# Designing a helical binder for the integron cassette protein Hfx-Cass5

How can a small protein cover a greasy patch while also satisfying the charges and backbone groups around it? This site on an Hfx-Cass5 domain-containing integron cassette protein from Pseudomonadota poses that problem: its strands carry hydrophobic side chains, while nearby loops and helices mix in arginines, acids and exposed peptide bonds.

Target sequence: MDHFESVIVEYLRADRSLFVNTQLCIQLNAGPNPDVSGPHWYCDAVAVSLKNQSAYLCEITYANPPASLFKRLTGWDSQWTALRAALERDSGVPSSWSLRPWVFVPDALAARVDGFIDSLSLSEMPRPRVTRIEQVMPWLYRSWDRVESADNQ

Starting binder sequence: SELVELILRSLEEIVERIRELLEEIRSEEGEEERREKSEIFARRLRFFNNIYDDIKERYEEVKDDGDEEDKRELYENTKALAEYLEDLINQ

Computed backbone of the complex, before any changes:
Amino acid sequence: MDHFESVIVEYLRADRSLFVNTQLCIQLNAGPNPDVSGPHWYCDAVAVSLKNQSAYLCEITYANPPASLFKRLTGWDSQWTALRAALERDSGVPSSWSLRPWVFVPDALAARVDGFIDSLSLSEMPRPRVTRIEQVMPWLYRSWDRVESADNQ
Amino acid sequence: SELVELILRSLEEIVERIRELLEEIRSEEGEEERREKSEIFARRLRFFNNIYDDIKERYEEVKDDGDEEDKRELYENTKALAEYLEDLINQ
């Protein structure tokens, strides 16, 4: 897990209503482990709100341009029904739960990412939530008082 | 403290129910069907264990240092996990 993923995971976990699974592989076919065959999607994290019966497919990128993010969102948009079915099969998340992409990008890229999302059909995929990584940092510092101080000791 | 103890007992009971379901899968007659069901269940269990580990970590924070609202929120999330796992078992 890279540094940005770790920061975002801690941000998500600081929200006491969210539970986070990291580096989840969503295999679209009934094949073996994801690195061996068949179409699949890696997800940086899946955040689950049991209380709200909802899940988020979280993607974190710092790349400029964010080409891999755009490719992933395009693929998810075109394959959303199959992706939901695969997640339901492998996680047991009920079909009645909401499932939505949640994208974390640098502030400098947010407008470009929003513009790209505007170009997607979104016929089945809900509009991705976009959060700027810089807005996460102050939130993390409040949570970090208990952790980073111990790490330096 | 009664809330904290109820949380723990609910999670232990649910884990035992999951073990019972795994045993039923192991008793499947067809080797191919047993393997497929085991693989799907193992993926679901891994997903659950991550959430369960997170709840246990929060429990350790709340049981000694949490106020009543922290304990109530954890109880509500644990009940929601129990409902999620009951749905998983009944699929």

All structures and binding effects here come from computation, not measurement.

The 91-residue minibinder meets the target with its second and third helices. Binder F47, I51 and I55 cover strand residues including target F19, V46 and V48, while binder A80, L81 and Y84 surround target L50. Each variant is built on, and compared with, the best design so far, called the incumbent.

## L88I

Does the L88I variant show enhanced affinity over the starting design?

Prediction: Yes, enhanced. On helix 3, binder L88 only grazes target S91 and G92, whereas isoleucine settles against G92. Binder F47 also gains contact with target L24. Branching closer to the backbone may fit this loop better. The variant becomes the incumbent.

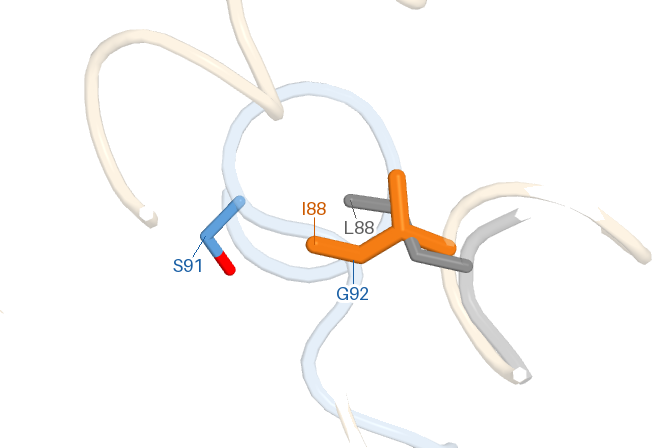
L88I beside target S91 and G92, with the old side chain gray, the new one orange and target residues blue. In every panel, a dashed line is a polar contact in that particular model; only those that persist from model to model count as bonds in the text.

## E39I

True or false: compared with the incumbent, E39I changes binding very little.

Prediction: False; binding deteriorates. Binder E39, on helix 2, skims target P32 and N33, and isoleucine makes fuller contact with both. The added contact does not explain the loss, and the substitution is dropped.

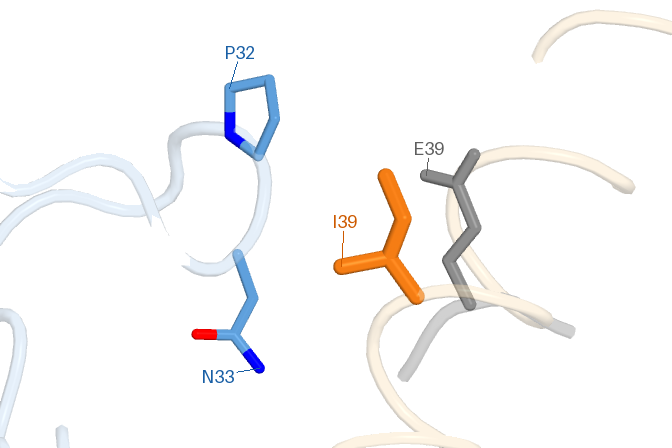
E39I beside target P32 and N33.

## E36H/R44V

Is E36H/R44V bad news for binding?

Prediction: Yes, binding suffers. On helix 2, histidine loses the contact that binder E36 makes with target P32. Valine still lies against target D90, S91 and G92, but cannot supply the hydrogen bond from binder R44 to the backbone of target R89. Either loss could matter, and the incumbent stays.

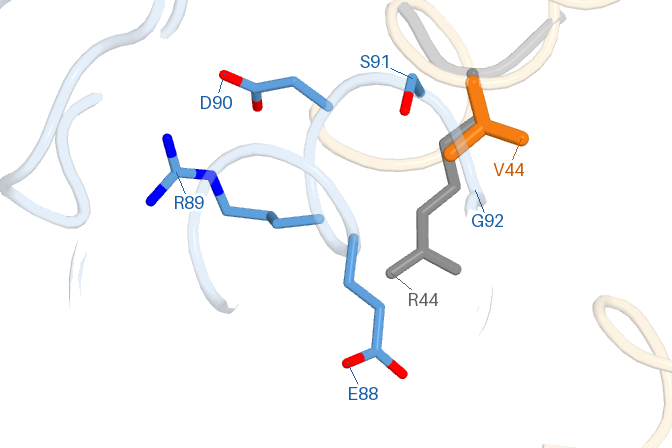
R44V beside the target stretch from E88 to G92.

## R44V/E73R

Does R44V/E73R bind more tightly than the incumbent?

Prediction: No, affinity is greatly diminished. The variant cannot be placed reliably on the target, so its contacts are unknown. It removes the R44 side chain again and puts a positive charge on helix 3 where binder E73 touches target R16. Repulsion may compound the lost hydrogen bond. Neither substitution is kept.

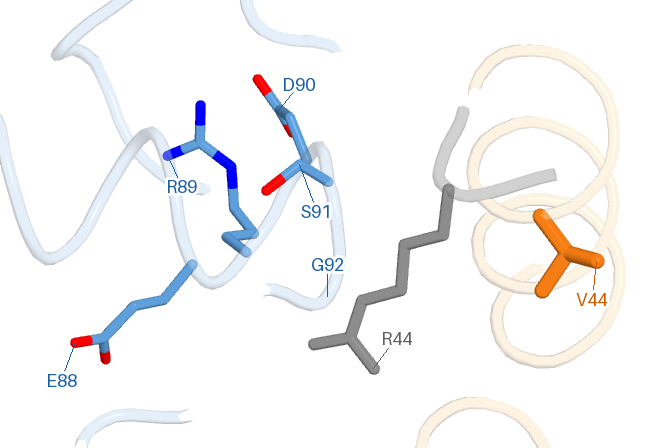
R44V near target E88 to G92, with the variant laid onto the incumbent's pose.

## E39S/Y84R

True or false: E39S/Y84R leaves binding much as it is.

Prediction: False; binding weakens. Binder S39, like the glutamate, hardly reaches target P32 and N33. More changes on helix 3, where binder Y84 rests on target L50, V93 and W97 and hydrogen-bonds to the S91 backbone. Arginine instead touches target P94 and bonds to the G92 backbone. Leaving the hydrophobic cluster is a plausible cost, though the pair cannot establish that. The incumbent stays.

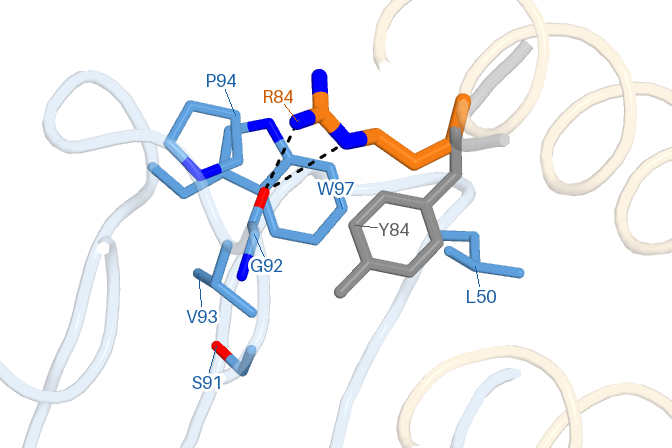
Y84R among target L50, G92, V93, P94 and W97.

## L81D

Does L81D spell trouble for binding?

Prediction: Yes, binding suffers badly. Binder L81, on helix 3, lies against target L50, and with aspartate no dependable complex emerges. A likely reason is the cost of stripping water from a charge in a greasy setting. Leucine stays.

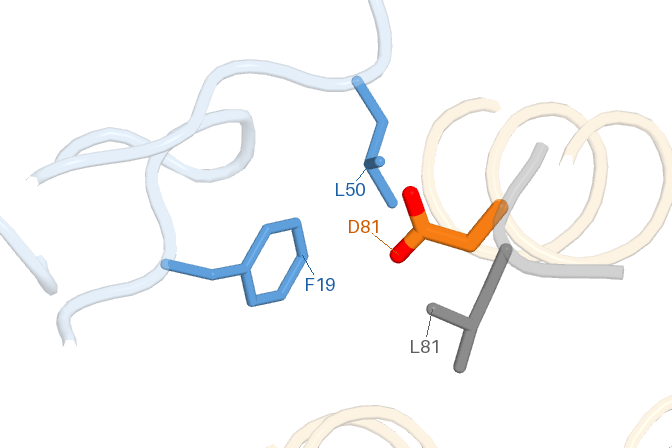
L81D near target F19 and L50, with the variant overlaid on the incumbent's pose.

## R44K/L81A

Does R44K/L81A show enhanced affinity over the incumbent?

Prediction: No, comparable. Binder K44 loses the hydrogen bond to the target R89 backbone but lies along R89, S91 and G92. Binder A81 scarcely reaches target L50. Beside L81D, this suggests that position 81 tolerates shrinking better than it tolerates a negative charge. The incumbent is retained.

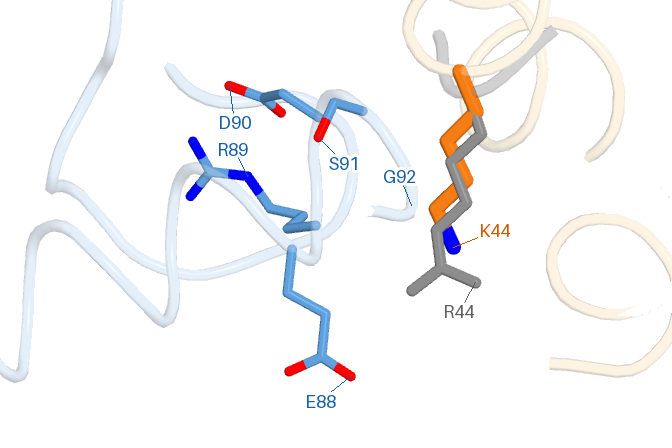
R44K beside target E88 to G92.

## E69R/Y84F

True or false: E69R/Y84F makes little difference to binding.

Prediction: False; binding deteriorates. On helix 3, binder E69 forms a salt bridge with target R16, and arginine turns this into a meeting of like charges. Binder F84 gives up the hydrogen bond to target S91 but keeps L50, V93 and W97, adding G92 and P94. The charge reversal looks the likelier culprit, though it is not tested alone. The pair is set aside.

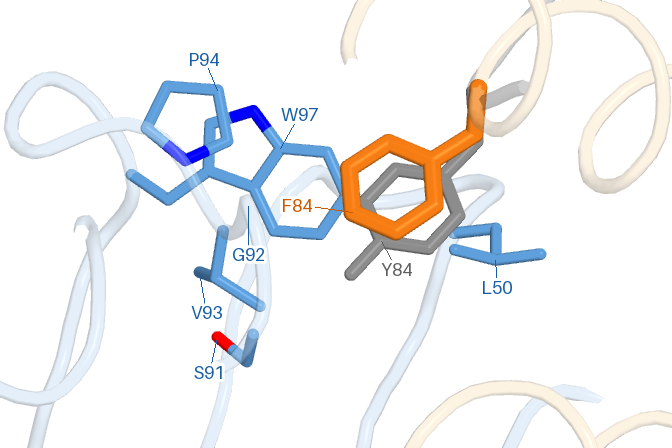
Y84F among target L50, S91 to P94, and W97.

## F47A/E73D

Is F47A/E73D a setback for binding?

Prediction: Yes, binding suffers. From helix 2, binder F47 spans target N21, L24, V46, V48 and S91, of which alanine reaches only S91. Binder D73 still touches target R16, while binder E57 loses its salt bridge to target R13. Uncovering the hydrophobic strands probably contributes, and neither substitution is kept.

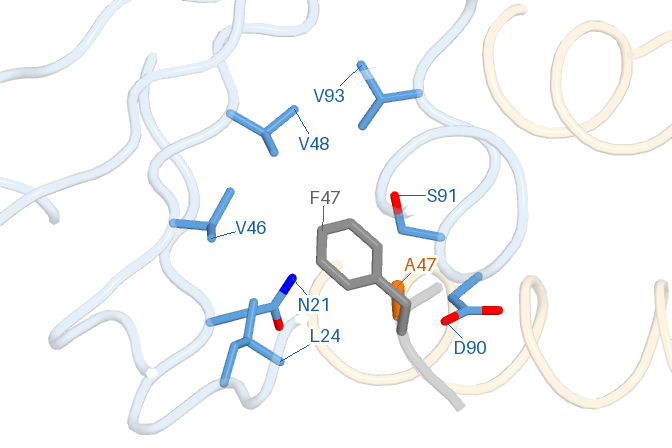
F47A facing target N21, L24, V46, V48 and S91.

## E36R

Does E36R improve on the incumbent's affinity?

Prediction: No, affinity is diminished. Binder E36 rests on target P32, whereas arginine finds no lasting partner. Farther along the helix, binder F47 loses target L24 and V46, and binder I51 loses target V48, suggesting a shift in how the helix sits. The incumbent stays.

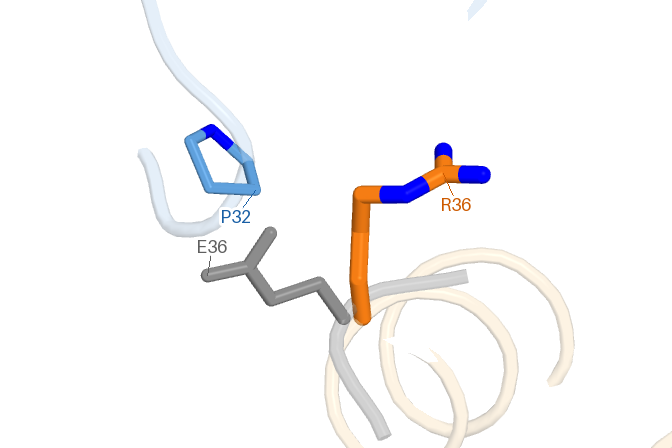
E36R beside target P32.

## F47S/Q91Y

True or false: F47S/Q91Y hardly affects binding.

Prediction: False; binding deteriorates sharply. Serine removes the binder ring that covers target L24, V46 and V48, while tyrosine replaces the binder's last residue, Q91, which hydrogen-bonds to the target G92 backbone. The variant's placement is too uncertain to show new contacts, and the blame cannot be divided. Both substitutions are dropped.

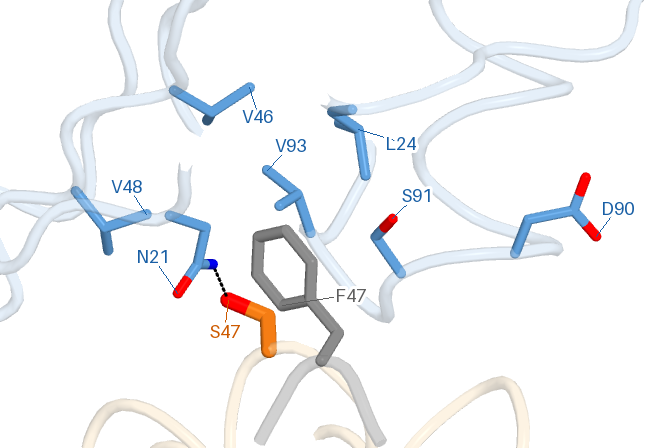
F47S with target N21, L24, V46, V48 and S91.

## F47Y/I55F

Is F47Y/I55F bad news for binding?

Prediction: Yes, binding suffers severely. Tyrosine adds a hydroxyl to the binder ring facing target V46 and V48, and phenylalanine adds bulk where binder I55 meets target F19. No trustworthy bound arrangement results, so a buried hydroxyl and crowding remain only possible explanations. The incumbent stays.

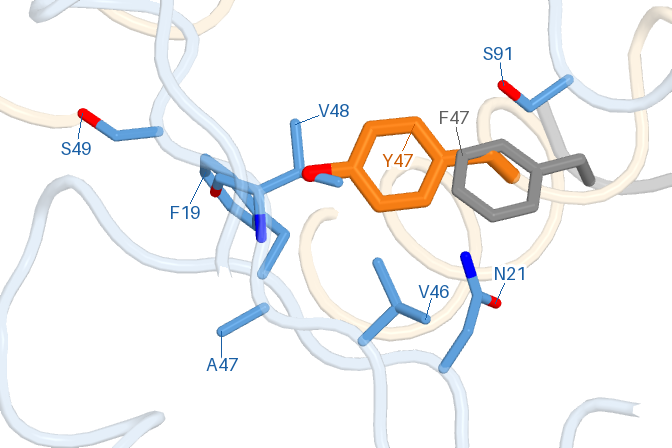
F47Y near target F19, N21, V46 and V48, with the variant laid onto the incumbent's pose.

## E73I

Does the E73I variant show enhanced affinity over the incumbent?

Prediction: Yes, enhanced. Binder I73 lies against target R16, as the glutamate does, and nearby binder N77 gains packing and a hydrogen bond with target S17. Isoleucine may help helix 3 settle against this loop, so a position facing arginine need not be acidic. E73I joins L88I in the incumbent.

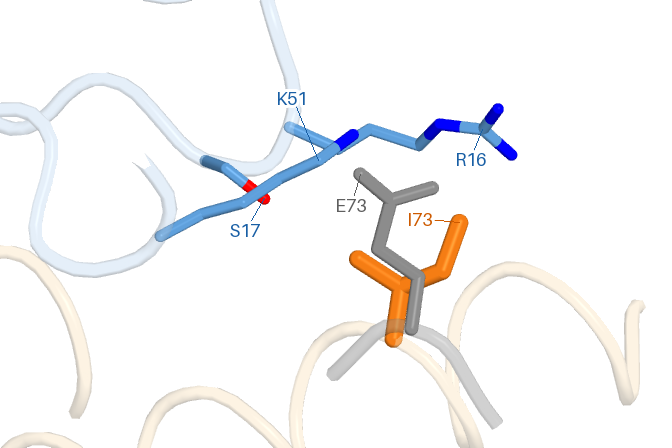
E73I beside target R16, S17 and K51.

## E36R/D54Q

True or false: compared with the incumbent, E36R/D54Q changes binding very little.

Prediction: False; binding improves. On helix 2, binder Q54 gives up aspartate's salt bridge to target R13 but keeps the contact with F19 and the hydrogen bond to the V20 backbone. Binder position 36 has no stable contact before or after, so E36R may cost less now than when E36 touches target P32. Hydrogen bonds also disappear elsewhere, and the contacts leave the gain unexplained. Both substitutions are carried forward.

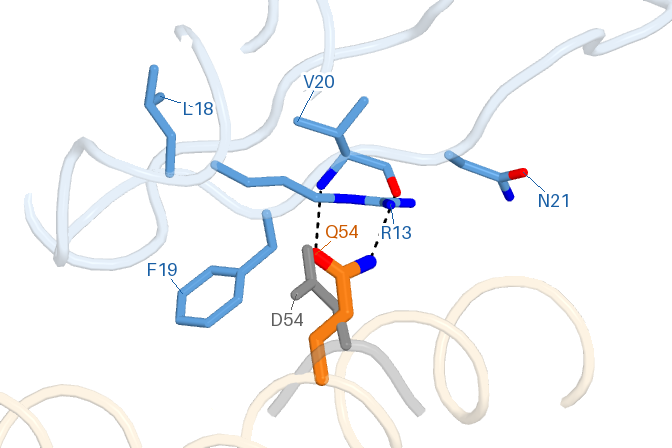
D54Q beside target R13, F19 and V20.

## I73Q/Y84F

Does I73Q/Y84F spell trouble for binding?

Prediction: No, good news: binding rises. Binder position 73 trades its contact with target R16 for a hydrogen bond to K51 and packing against W144, and binder D70 also bonds to W144. Binder F84 loses the bond to target S91 but covers L50, G92, V93 and W97. Y84F now appears in both a losing and a winning pair, so its own effect is unresolved. This variant becomes the incumbent.

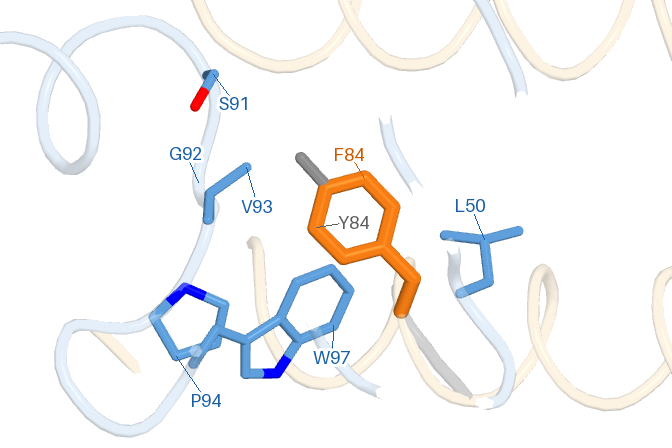
Y84F among target L50, S91, G92, V93 and W97.

## E76W/F84M

Does E76W/F84M bind more tightly than the incumbent?

Prediction: No, affinity is greatly diminished. On helix 3, binder E76 forms a salt bridge with target K51, whereas tryptophan makes no consistent contact. Binder M84 keeps target W97 but lets go of L50, G92 and V93. Either loss could contribute, and the pair is rejected.

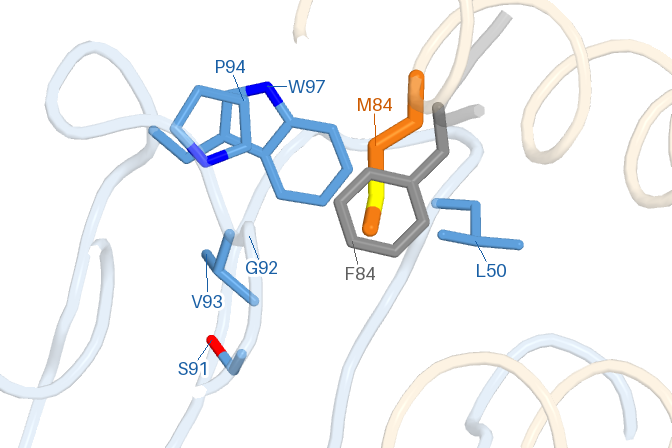
F84M among target L50, G92, V93 and W97.

## I51V

True or false: I51V leaves binding nearly unchanged.

Prediction: False; binding deteriorates greatly. From helix 2, binder I51 bridges target F19, V48 and L50, while valine, one carbon smaller, reaches only F19. More distant contacts with target K51, E88 and P94 also fall away. Isoleucine's reach appears to help seat the whole interface, and it stays.

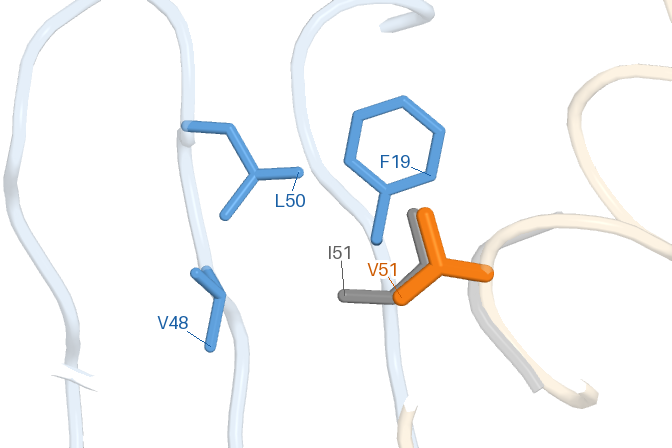
I51V facing target F19, V48 and L50.

## The final design

The best design carries E36R/D54Q/E73Q/Y84F/L88I relative to the start. It is predicted to bind far better than the starting design, and its interface is modelled with confidence.

Final sequence: SELVELILRSLEEIVERIRELLEEIRSEEGEEERRRKSEIFARRLRFFNNIYDQIKERYEEVKDDGDEEDKRQLYENTKALAEFLEDIINQ

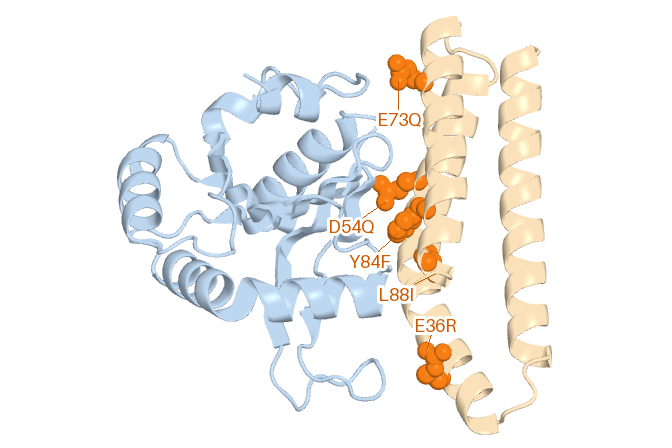
The final complex, with the target pale blue, the binder pale orange and side chains that differ from the start as orange spheres.

## What this target wants from a binder

The predictions favor a closely fitted hydrophobic centre: binder F47 over target L24, V46 and V48; binder I51 across target F19, V48 and L50; and an aromatic ring at binder position 84 against target L50, V93 and W97. The evidence is most direct for I51, since positions 47 and 84 change only in paired substitutions.

Around that centre, they favor a long, positively charged side chain at binder position 44, along target R89 to G92, and isoleucine over leucine at position 88. The best model also places neutral glutamines at binder positions 54 and 73, bonding to the target V20 backbone and K51 respectively, and keeps binder E76 paired with target K51.

The predictions argue against shortening binder I51, placing aspartate at position 81 or using isoleucine at position 39. With less certainty, they discourage replacing binder F47 and putting arginine at binder position 69 or 73, near target R16. At the rim, an extra contact or salt bridge does not guarantee better predicted binding, so judge each substitution in the design that will carry it.